# Minibinder edits against the thioesterase YigI

The starting design is a 90-residue helical minibinder whose first helix lies across strands and loops of the target, the bacterial medium/long-chain acyl-CoA thioesterase YigI. All structures and binding outcomes here are computed, not measured.

Target: MTNTNLHAENEGLSGFRELLGFTVTEWSPGRVVIDAPVLAHHLNRNGFVHGGVLTSLLDSASGLCGTFCPVPGNIRRCGTVSLATQFMSPVQDGVLRVVARQLSRGRKIFFTDAQVHCGDTLVATAQGSFRYILGGDNEEGVPASQ

Starting design: QRRYPRRFTYVFIQAIIMLAYGASEEEVIAFIKEEIEKSPSERGKLLRYLLREYERSGESRAITKKQRKHYRRLRRIVEELEEELEEAEQ

The two are predicted to dock like this:
Amino acid sequence: MTNTNLHAENEGLSGFRELLGFTVTEWSPGRVVIDAPVLAHHLNRNGFVHGGVLTSLLDSASGLCGTFCPVPGNIRRCGTVSLATQFMSPVQDGVLRVVARQLSRGRKIFFTDAQVHCGDTLVATAQGSFRYILGGDNEEGVPASQ
Amino acid sequence: QRRYPRRFTYVFIQAIIMLAYGASEEEVIAFIKEEIEKSPSERGKLLRYLLREYERSGESRAITKKQRKHYRRLRRIVEELEEELEEAEQ
């Protein structure tokens, strides 16, 4: 079965997410995979992907993994509370694959682990915490605002 | 100068991902055709957008030869689809 909210998430890019240039390839409760091809504007002066881009991808995947919504047309919102990152390897091209998973959850907060790979190379990791906002703690979500 | 639908960025990004992961040109063509069918009246705008993204990104001196190959393949795909659009308009 195709997840209609996965398709909507990919087609409704806006703002900073559009600049990052990633797609969601897998999305289920507590887990997400996103892919981002390295783009020219991701690169620093030395031709390597900027650490801020990696951090932003880790943050996006981490937030997504805790906000899966099975109800078409509904959305679950969260905000980042903390994100601790480690950068292991430089990267210049290819596709950045981010896998994020929910480690645990309370009522209004969830905790995450995420990794960025390029091919077989571990590029970066993060652990984070996120707060549900505006009804995001409802597992069926709330209608997206018009 | 004119704003494109945000879905177009998704189509571009996904096509490049597919090529980077080794998808055939036929597979990418099929994907783009599926996206066109979601809004057929925007076919020309979408193809023009994809060529602009090629020009902005694929000709950049900052990208590697491997990445440039993927952009060249995307350009070729878009040119093929443009020919189909021209034939369909008769």
């Amino acid at each position: 079965m195709t997840n209609t909210n996965l398709h909507a998430e990919n087609e409704g890019l806006s703002g900073f997410r559009e600049l990052l240039g990633f797609t969601v390839t897998e999305w289920s409760p507590g887990r997400v995979v996103i892919d981002a091809p390295v783009l020219a504007h991701h690169l620093n002066r030395n031709g390597f992907v900027h650490g801020g881009v990696l951090t932003s991808l880790l943050d996006s995947a981490s937030g997504l993994c805790g906000t899966f919504c099975p109800v078409p047309g509904n959305i679950r919102r969260c905000g980042t509370v903390s994100l601790a990152t480690q950068f292991m390897s430089p990267v210049q091209d290819g596709v950045l694959r981010v896998v994020a998973r929910q480690l645990s959850r309370g009522r209004k907060i969830f905790f995450t682990d995420a990794q960025v790979h390029c091919g077989d190379t571990l590029v970066a990791t993060a652990q984070g915490s996120f707060r549900y906002i505006l009804g995001g703690d409802n597992e069926e979500g709330v209608p997206a605002s018009q | 100068q004119r704003r494109y639908p945000r879905r177009f960025t998704y189509v571009f990004i996904q096509a490049i991902i597919m090529l980077a992961y080794g998808a055939s040109e036929e597979e990418v063509i099929a994907f783009i055709k599926e996206e066109i069918e979601k809004s057929p009246s925007e076919r020309g705008k979408l193809l023009r957008y994809l060529l602009r993204e090629y020009e902005r990104s694929g000709e950049s001196r900052a990208i590697t030869k491997k990445q440039r190959k993927h952009y060249r393949r995307l350009r070729r795909i878009v040119e093929e689809l443009e020919e189909e659009l021209e034939e369909a308009e008769q």

Binder Ile13, Ile16 and Ile17 gather around target Pro37, while binder Tyr21 hydrogen-bonds to target Asp35 and Arg97. A binder loop and the fourth helix reach target Ala40 and Asp93. Edits always refer to the binder, and the current lead is the best design so far.

Step 1. The edits are p.Arg6Gln and p.Lys38Tyr. Arg6 touches target Leu13 and Ser14, hydrogen-bonding to the Leu13 backbone, and Lys38 forms a salt bridge with target Glu11. If both are applied, predicted binding stays about flat, and the starting design remains the current lead. Gln6 keeps the backbone bond and Tyr38 rests against Glu11, so neither positive charge seems essential.

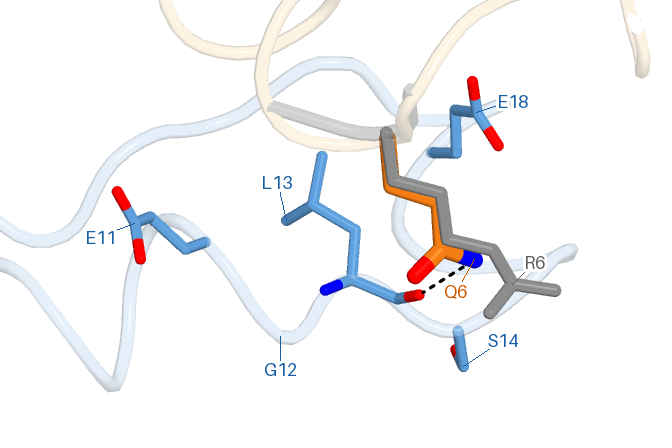
p.Arg6Gln near target Leu13 and Ser14, with the old side chain gray, the new one orange and target residues blue. Each close-up shows one of several predicted models, with close polar atoms joined by dashes; the discussion ignores those that don't recur across predictions.

Step 2. This step pairs p.Glu35Lys with p.Lys38Tyr. Binder Glu35 sits near the like-charged target Glu11, the salt-bridge partner of Lys38. Carrying both, the binder forms a modelled interaction that roughly matches the current lead's, and neither is kept. Lys35 takes over the bridge while Tyr38 finds no stable contact, so one ion pair may simply replace another.

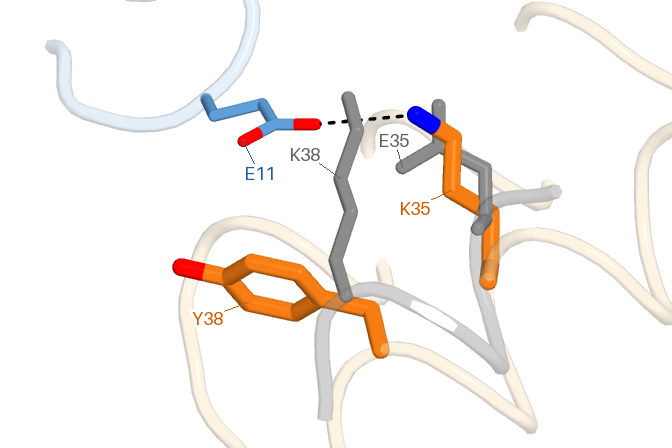
p.Glu35Lys and p.Lys38Tyr beside target Glu11.

Step 3. The edits are p.Tyr10Trp, p.Tyr21Gln and p.Ala62Asn. Tyr10 lies against target Asn10 and Thr23, Tyr21 bonds to target Asp35 and Arg97, and Ala62 grazes target Ala40 and Leu43. Engineered into the current lead, they loosen predicted binding and are dropped. Trp10 hydrogen-bonds to Thr23 and Asn62 meets Leu43, but the shorter Gln21 hardly reaches its partners, and binder Gln14 loses its bond to Thr23. Losing the Tyr21 bonds is a plausible cause, though not an isolated one.

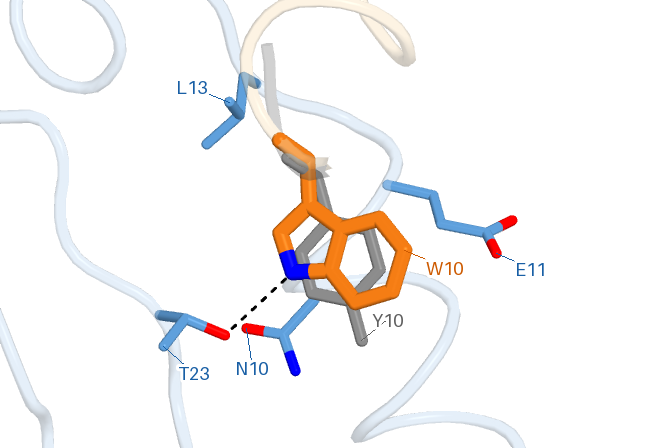
p.Tyr10Trp near target Asn10 and Thr23.

Step 4. The single edit p.Tyr71Arg replaces a fourth-helix residue that only brushes target Leu39. Checked in silico, it looks like a downgrade and is discarded. Arg71 skims target Val38 and Leu39, and binder Lys66 loses its bridge to target Asp93. That bridge also disappears in step 1 without evident cost, so the contacts leave this result unexplained.

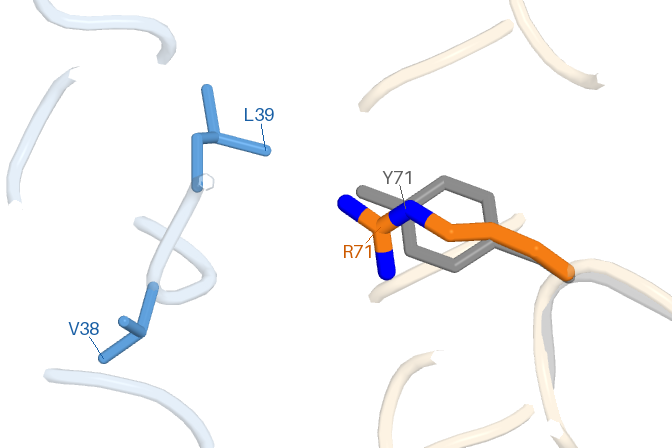
p.Tyr71Arg beside target Val38 and Leu39.

Step 5. This step combines p.Gln14Leu, p.Ile17Asp and p.Tyr71Asp. Gln14 hydrogen-bonds to target Thr23, Ile17 contacts target Asp35 and Pro37, and Tyr71 brushes target Leu39. For this set, predicted binding is far lower, with no reliable placement of the binder, and it is rejected. Asp17 would put a negative charge beside Asp35 and Leu14 cannot make the Thr23 bond; either could contribute.

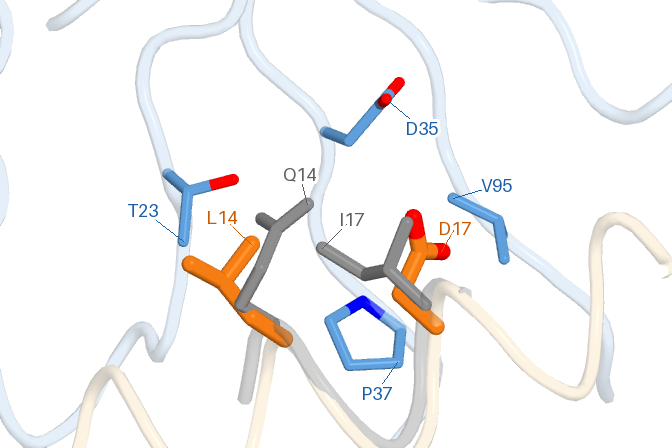
p.Ile17Asp and p.Gln14Leu laid onto the earlier design's pose, near target Thr23, Asp35 and Pro37.

Step 6. The edit p.Thr64Val alters a loop residue that hydrogen-bonds to target Asp93. If it is applied, predicted binding goes down, so Thr64 stays. Val64 touches target Gln92 and Asp93, but the Lys66 bridge lapses, and new backbone bonds elsewhere do not compensate. Valine is nearly threonine's shape, which suggests the hydroxyl is what matters.

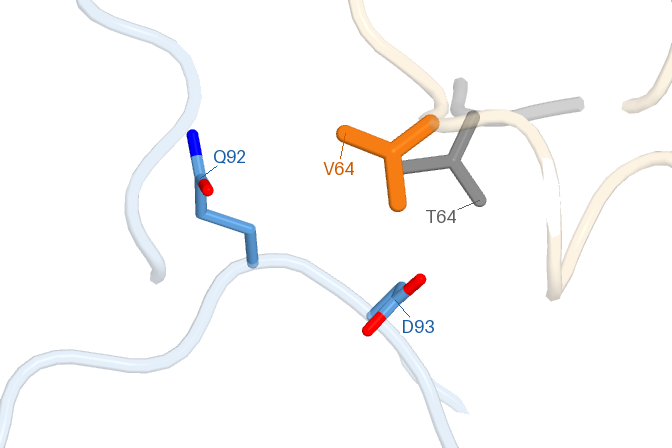
p.Thr64Val beside target Gln92 and Asp93.

Step 7. The edit p.Ile17Thr changes a first-helix residue lying against target Asp35 and Pro37. Carrying it, the binder forms a stronger modelled interaction and becomes the current lead. Thr17 contacts target Val95 instead. A smaller, uncharged, partly polar side chain may better suit this spot between an acid and nonpolar residues.

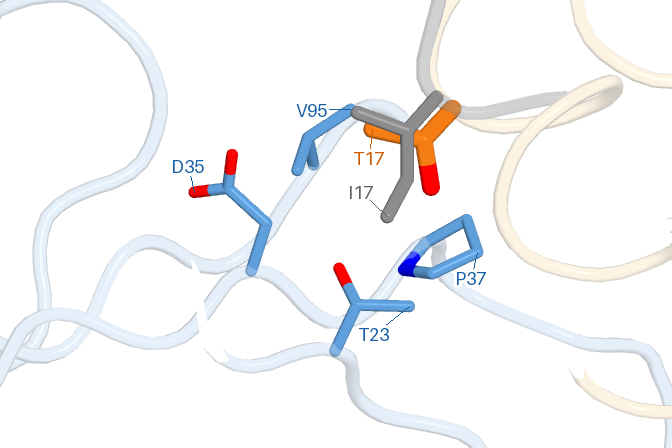
p.Ile17Thr among target Asp35, Pro37 and Val95.

Step 8. The edits are p.Ala20Ile, p.Tyr21Phe and p.Ala62Gln. Ala20 grazes target Val95, Tyr21 bonds to target Asp35 and Arg97, and Ala62 skims target Leu43 and Gly47. Engineered into the current lead, they greatly loosen predicted binding, leave the pose uncertain and are dropped. Phenylalanine lacks the hydroxyl for those bonds, though the branched Ile20 could also fit poorly.

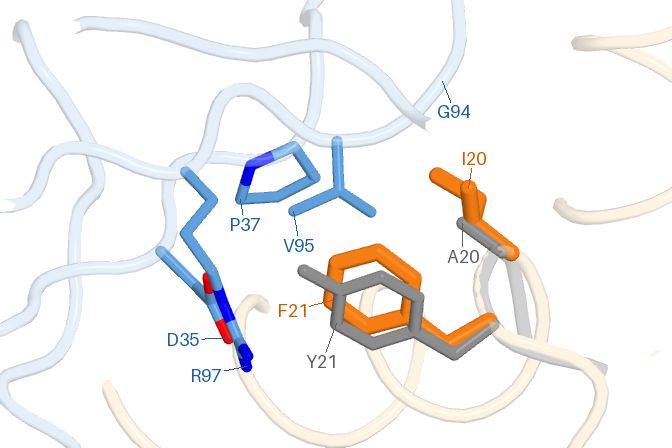
p.Tyr21Phe and p.Ala20Ile laid onto the earlier design's pose, near target Asp35, Val95 and Arg97.

Step 9. This step combines p.Arg6His, p.Tyr10Phe and p.Tyr21Phe. Arg6 now only skims target Glu11 through Ser14, Tyr10 touches target Asn10, Glu11 and Thr23, and Tyr21 holds its Asp35 and Arg97 bonds. Checked in silico, the set looks like a major downgrade and is discarded. No dependable pose emerges. The missing Tyr21 hydroxyl is again a suspect, although never tested alone.

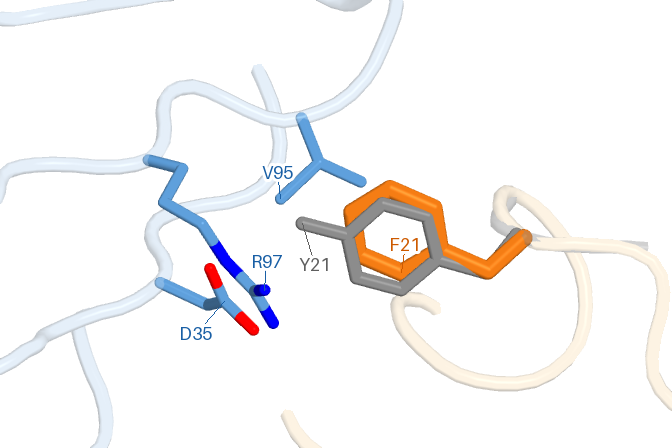
p.Tyr21Phe laid onto the earlier design's pose, beside target Asp35, Val95 and Arg97.

Step 10. The edits are p.Arg7Phe, p.Ser57Gln and p.Gln67Thr. Arg7 touches target Glu11, Ser57 grazes target Ala40, and Gln67 bonds to the target Val38 backbone and touches Asp93. For this set, predicted binding is higher, and all three enter the current lead. Phe7 and Thr67 make only light contact, but Gln57 lies against target Leu39 and hydrogen-bonds to His41 and the Ala40 backbone. Its longer reach may outweigh the lost Val38 bond, though credit cannot be separated.

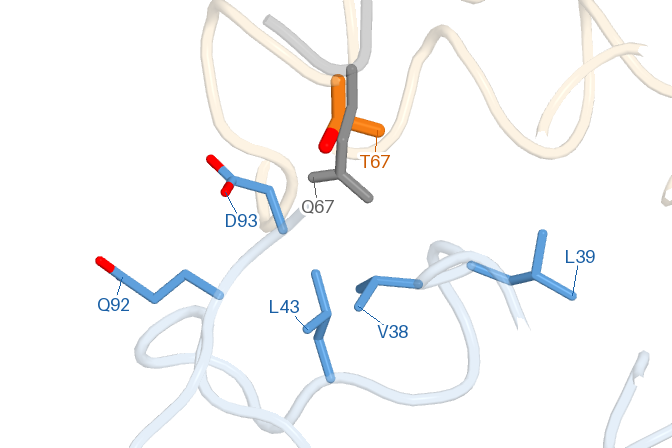
p.Gln67Thr near target Val38 and Asp93.

Step 11. This step pairs p.Thr17Tyr with p.Ala62Ser. Thr17 touches target Val95, and Ala62 now rests on target Leu43. If both are applied, predicted binding drops sharply, so neither is kept. The binder cannot be placed with confidence, perhaps because a tyrosine ring overfills position 17.

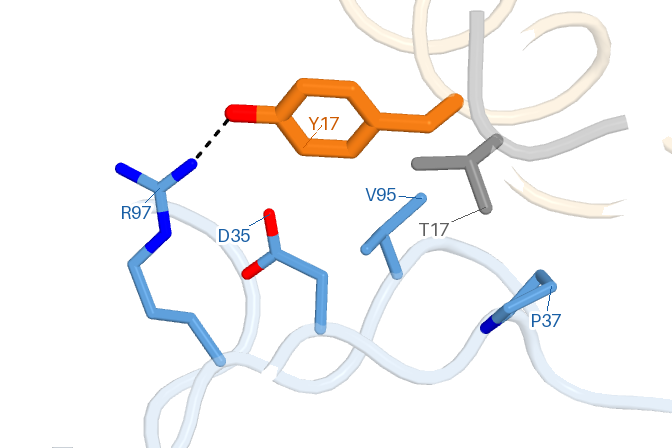
p.Thr17Tyr near target Asp35, Pro37 and Val95.

Step 12. The edits are p.Tyr10Phe, p.Ile13Tyr and p.Lys66Phe. Tyr10 contacts target Asn10 and Thr23, Ile13 nestles among target Gly21, Pro37 and Leu39, and Lys66 touches target Asp93. Carrying them, the binder forms a far weaker modelled interaction, without a trustworthy pose, and the current lead stands. Tyr13 may be too bulky for its niche, and Phe66 offers Asp93 no countercharge.

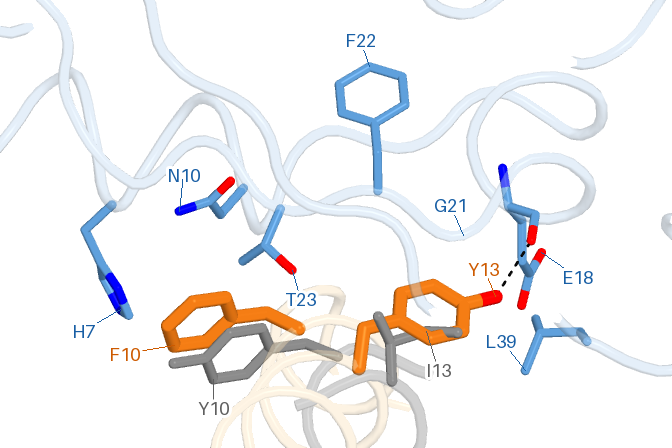
p.Ile13Tyr and p.Tyr10Phe near target Asn10, Gly21, Thr23 and Leu39.

Step 13. This step pairs p.Ala62Lys with p.Lys66Arg, at residues touching target Leu43 and Asp93 respectively. Engineered into the current lead, they tighten predicted binding and are carried forward. Lys62 extends along target Leu43 and Asn44 and bonds to the Leu43 backbone, while Arg66 forms a salt bridge with Asp93. Both long, basic side chains find polar partners, so either may help.

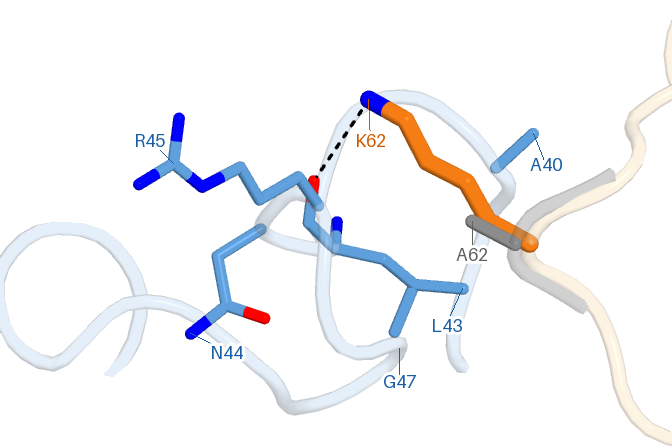
p.Ala62Lys beside target Leu43 and Asn44.

Step 14. The edits are p.Thr9Ser and p.Ala20Met. Thr9 hydrogen-bonds to target Glu18, and Ala20 scarcely reaches target Val95. Checked in silico, the pair looks like an upgrade and joins the current lead. Ser9 keeps the Glu18 bond, while Met20 spreads over target Pro37, Gly94 and Val95. Covering this nonpolar patch is the likelier source of the gain.

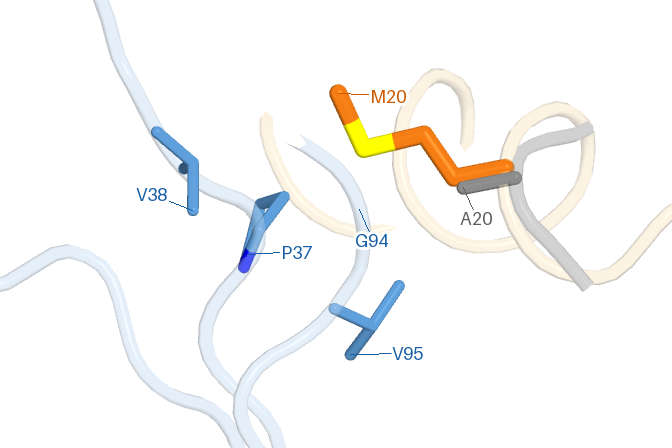
p.Ala20Met near target Pro37, Gly94 and Val95.

Step 15. This step pairs p.Arg6Phe with p.Met20Val. Arg6 lies against target Gly12 and Ser14, and Met20 covers target Pro37, Gly94 and Val95. For this pair, predicted binding is lower, and both are dropped. Phe6 retains only Ser14, Val20 loses Pro37, and binder Lys62 slips off target Asn44. Valine may be too short, though Phe6 could share the blame.

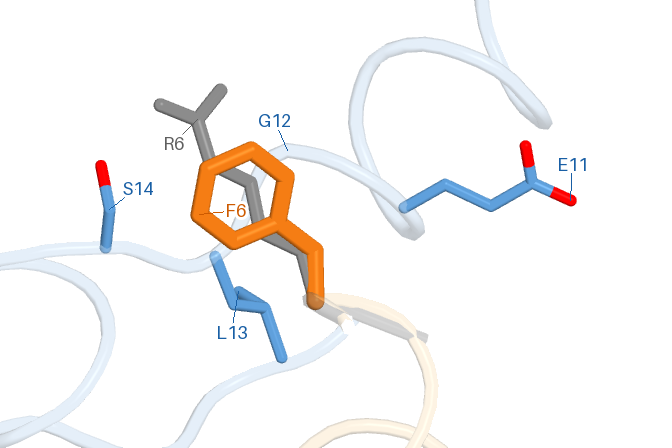
p.Arg6Phe near target Gly12 and Ser14.

Step 16. The edits are p.Tyr10Trp, p.Lys62Val and p.Thr64Ile. Tyr10 touches target Asn10 and Thr23, Lys62 bonds to the target Leu43 backbone, and Thr64 bonds to target Asp93. If all are applied, predicted binding goes down, and none is kept. Trp10 preserves its contacts, but Val62 and Ile64 touch the target without hydrogen-bonding. Losing those bonds probably matters, consistent with step 6.

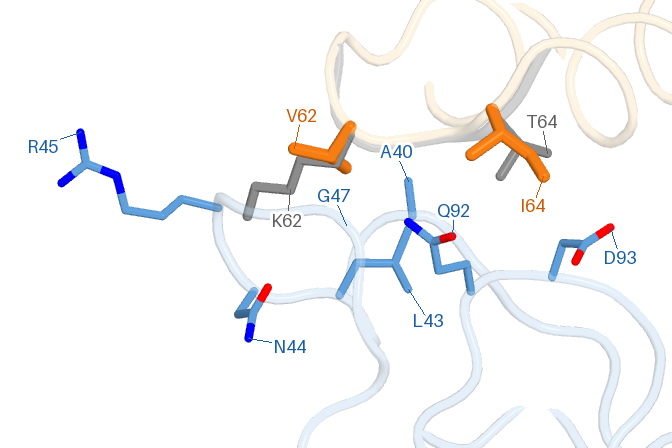
p.Lys62Val and p.Thr64Ile near target Leu43 and Asp93.

Step 17. This step pairs p.Met20Leu with p.Lys62Gln. Met20 covers target Pro37, Gly94 and Val95, and Lys62 engages target Leu43 and Asn44. Carrying both, the binder forms a weaker modelled interaction, so the current lead stands. Leu20 touches the same residues, whereas Gln62 shifts toward target Arg45 and Gly47 and lacks the Leu43 backbone bond, the more visible loss.

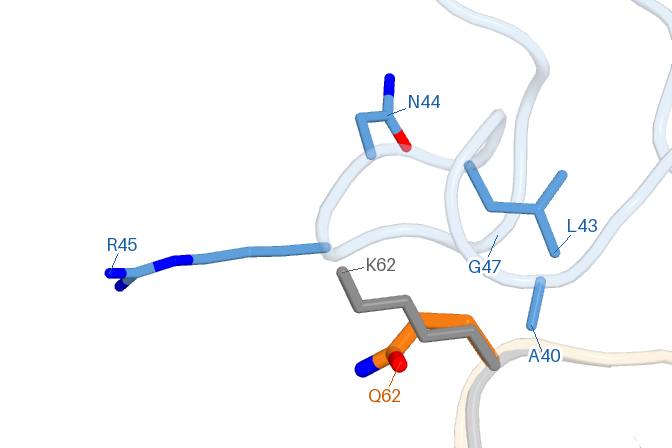
p.Lys62Gln near target Leu43, Arg45 and Gly47.

Step 18. The edit p.Lys38Arg changes a second-helix residue that now has no lasting target contact. Engineered into the current lead, it roughly preserves predicted binding and is not adopted. Arg38 forms a salt bridge with target Glu11, which may be too exposed to water to add much.

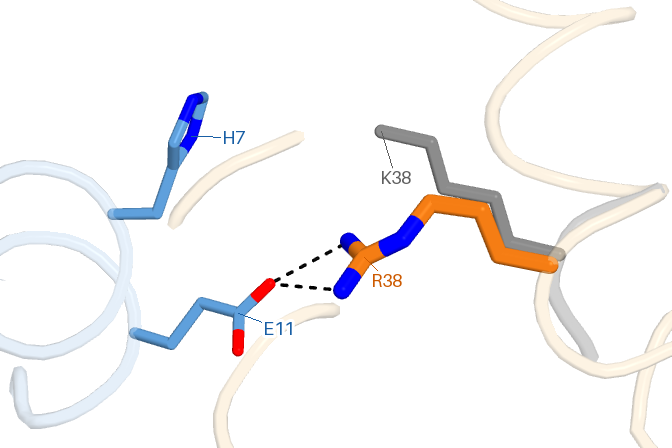
p.Lys38Arg near target His7 and Glu11.

Step 19. The edits are p.Pro5Arg and p.Arg6Gly. Pro5 makes no consistent contact, and Arg6 touches target Gly12 and Ser14. Checked in silico, the pair looks like a wash and is left out. Arg5 pairs with target Glu18 while Gly6 only grazes the target, so a gain may offset a loss, or both may matter little.

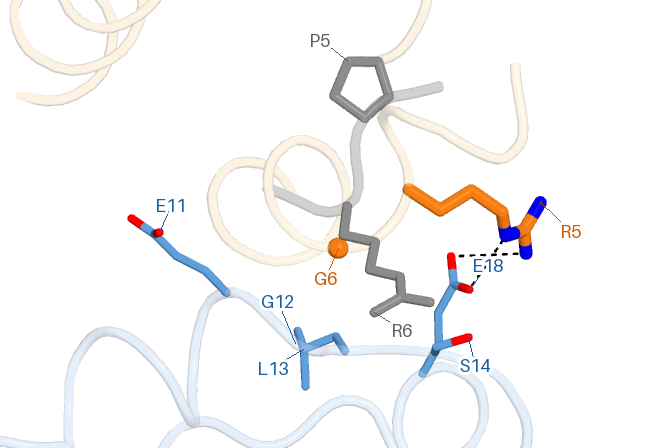
p.Arg6Gly and p.Pro5Arg near target Gly12, Ser14 and Glu18.

The best design is the one from step 14, carrying p.Arg7Phe, p.Thr9Ser, p.Ile17Thr, p.Ala20Met, p.Ser57Gln, p.Ala62Lys, p.Lys66Arg and p.Gln67Thr. It is predicted to bind far better than the starting design, with a confidently modelled interface.

Final design: QRRYPRFFSYVFIQAITMLMYGASEEEVIAFIKEEIEKSPSERGKLLRYLLREYERQGESRKITKRTRKHYRRLRRIVEELEEELEEAEQ

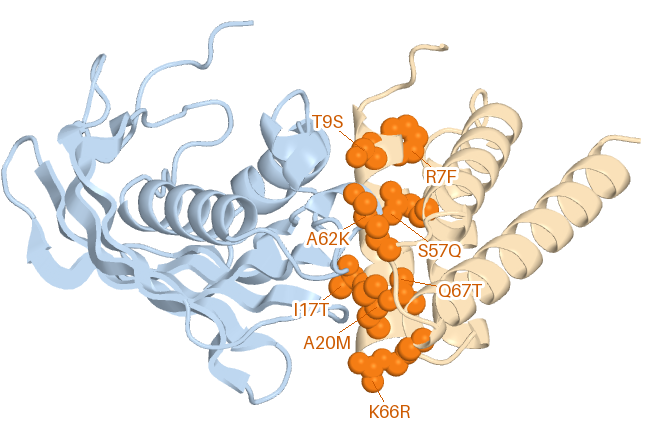
The whole final complex, with the target pale blue, the binder pale orange and side chains that differ from the start as orange spheres.

The predictions favor a first helix that covers target Pro37, Leu39 and Val95 with Ile13, Ile16, a small uncharged Thr17 and a long, flexible Met20. Around these, they favor binder Tyr21 bonding to target Asp35 and Arg97, Tyr10 against target Asn10 and Thr23, and a hydroxyl at position 9 for target Glu18. Further along, they favor binder Gln57 and Lys62 reaching the target backbone at Ala40 and Leu43, with Thr64 and Arg66 engaging target Asp93. Only the preferences at 17 and 64 among these rest on single edits.

Salt bridges to target Glu11 bring little predicted benefit. The predictions argue against a nonpolar residue at binder position 64 and, from combined edits only, against tyrosine at 13 or 17, an acid at 17, and removing the Tyr21 hydroxyl.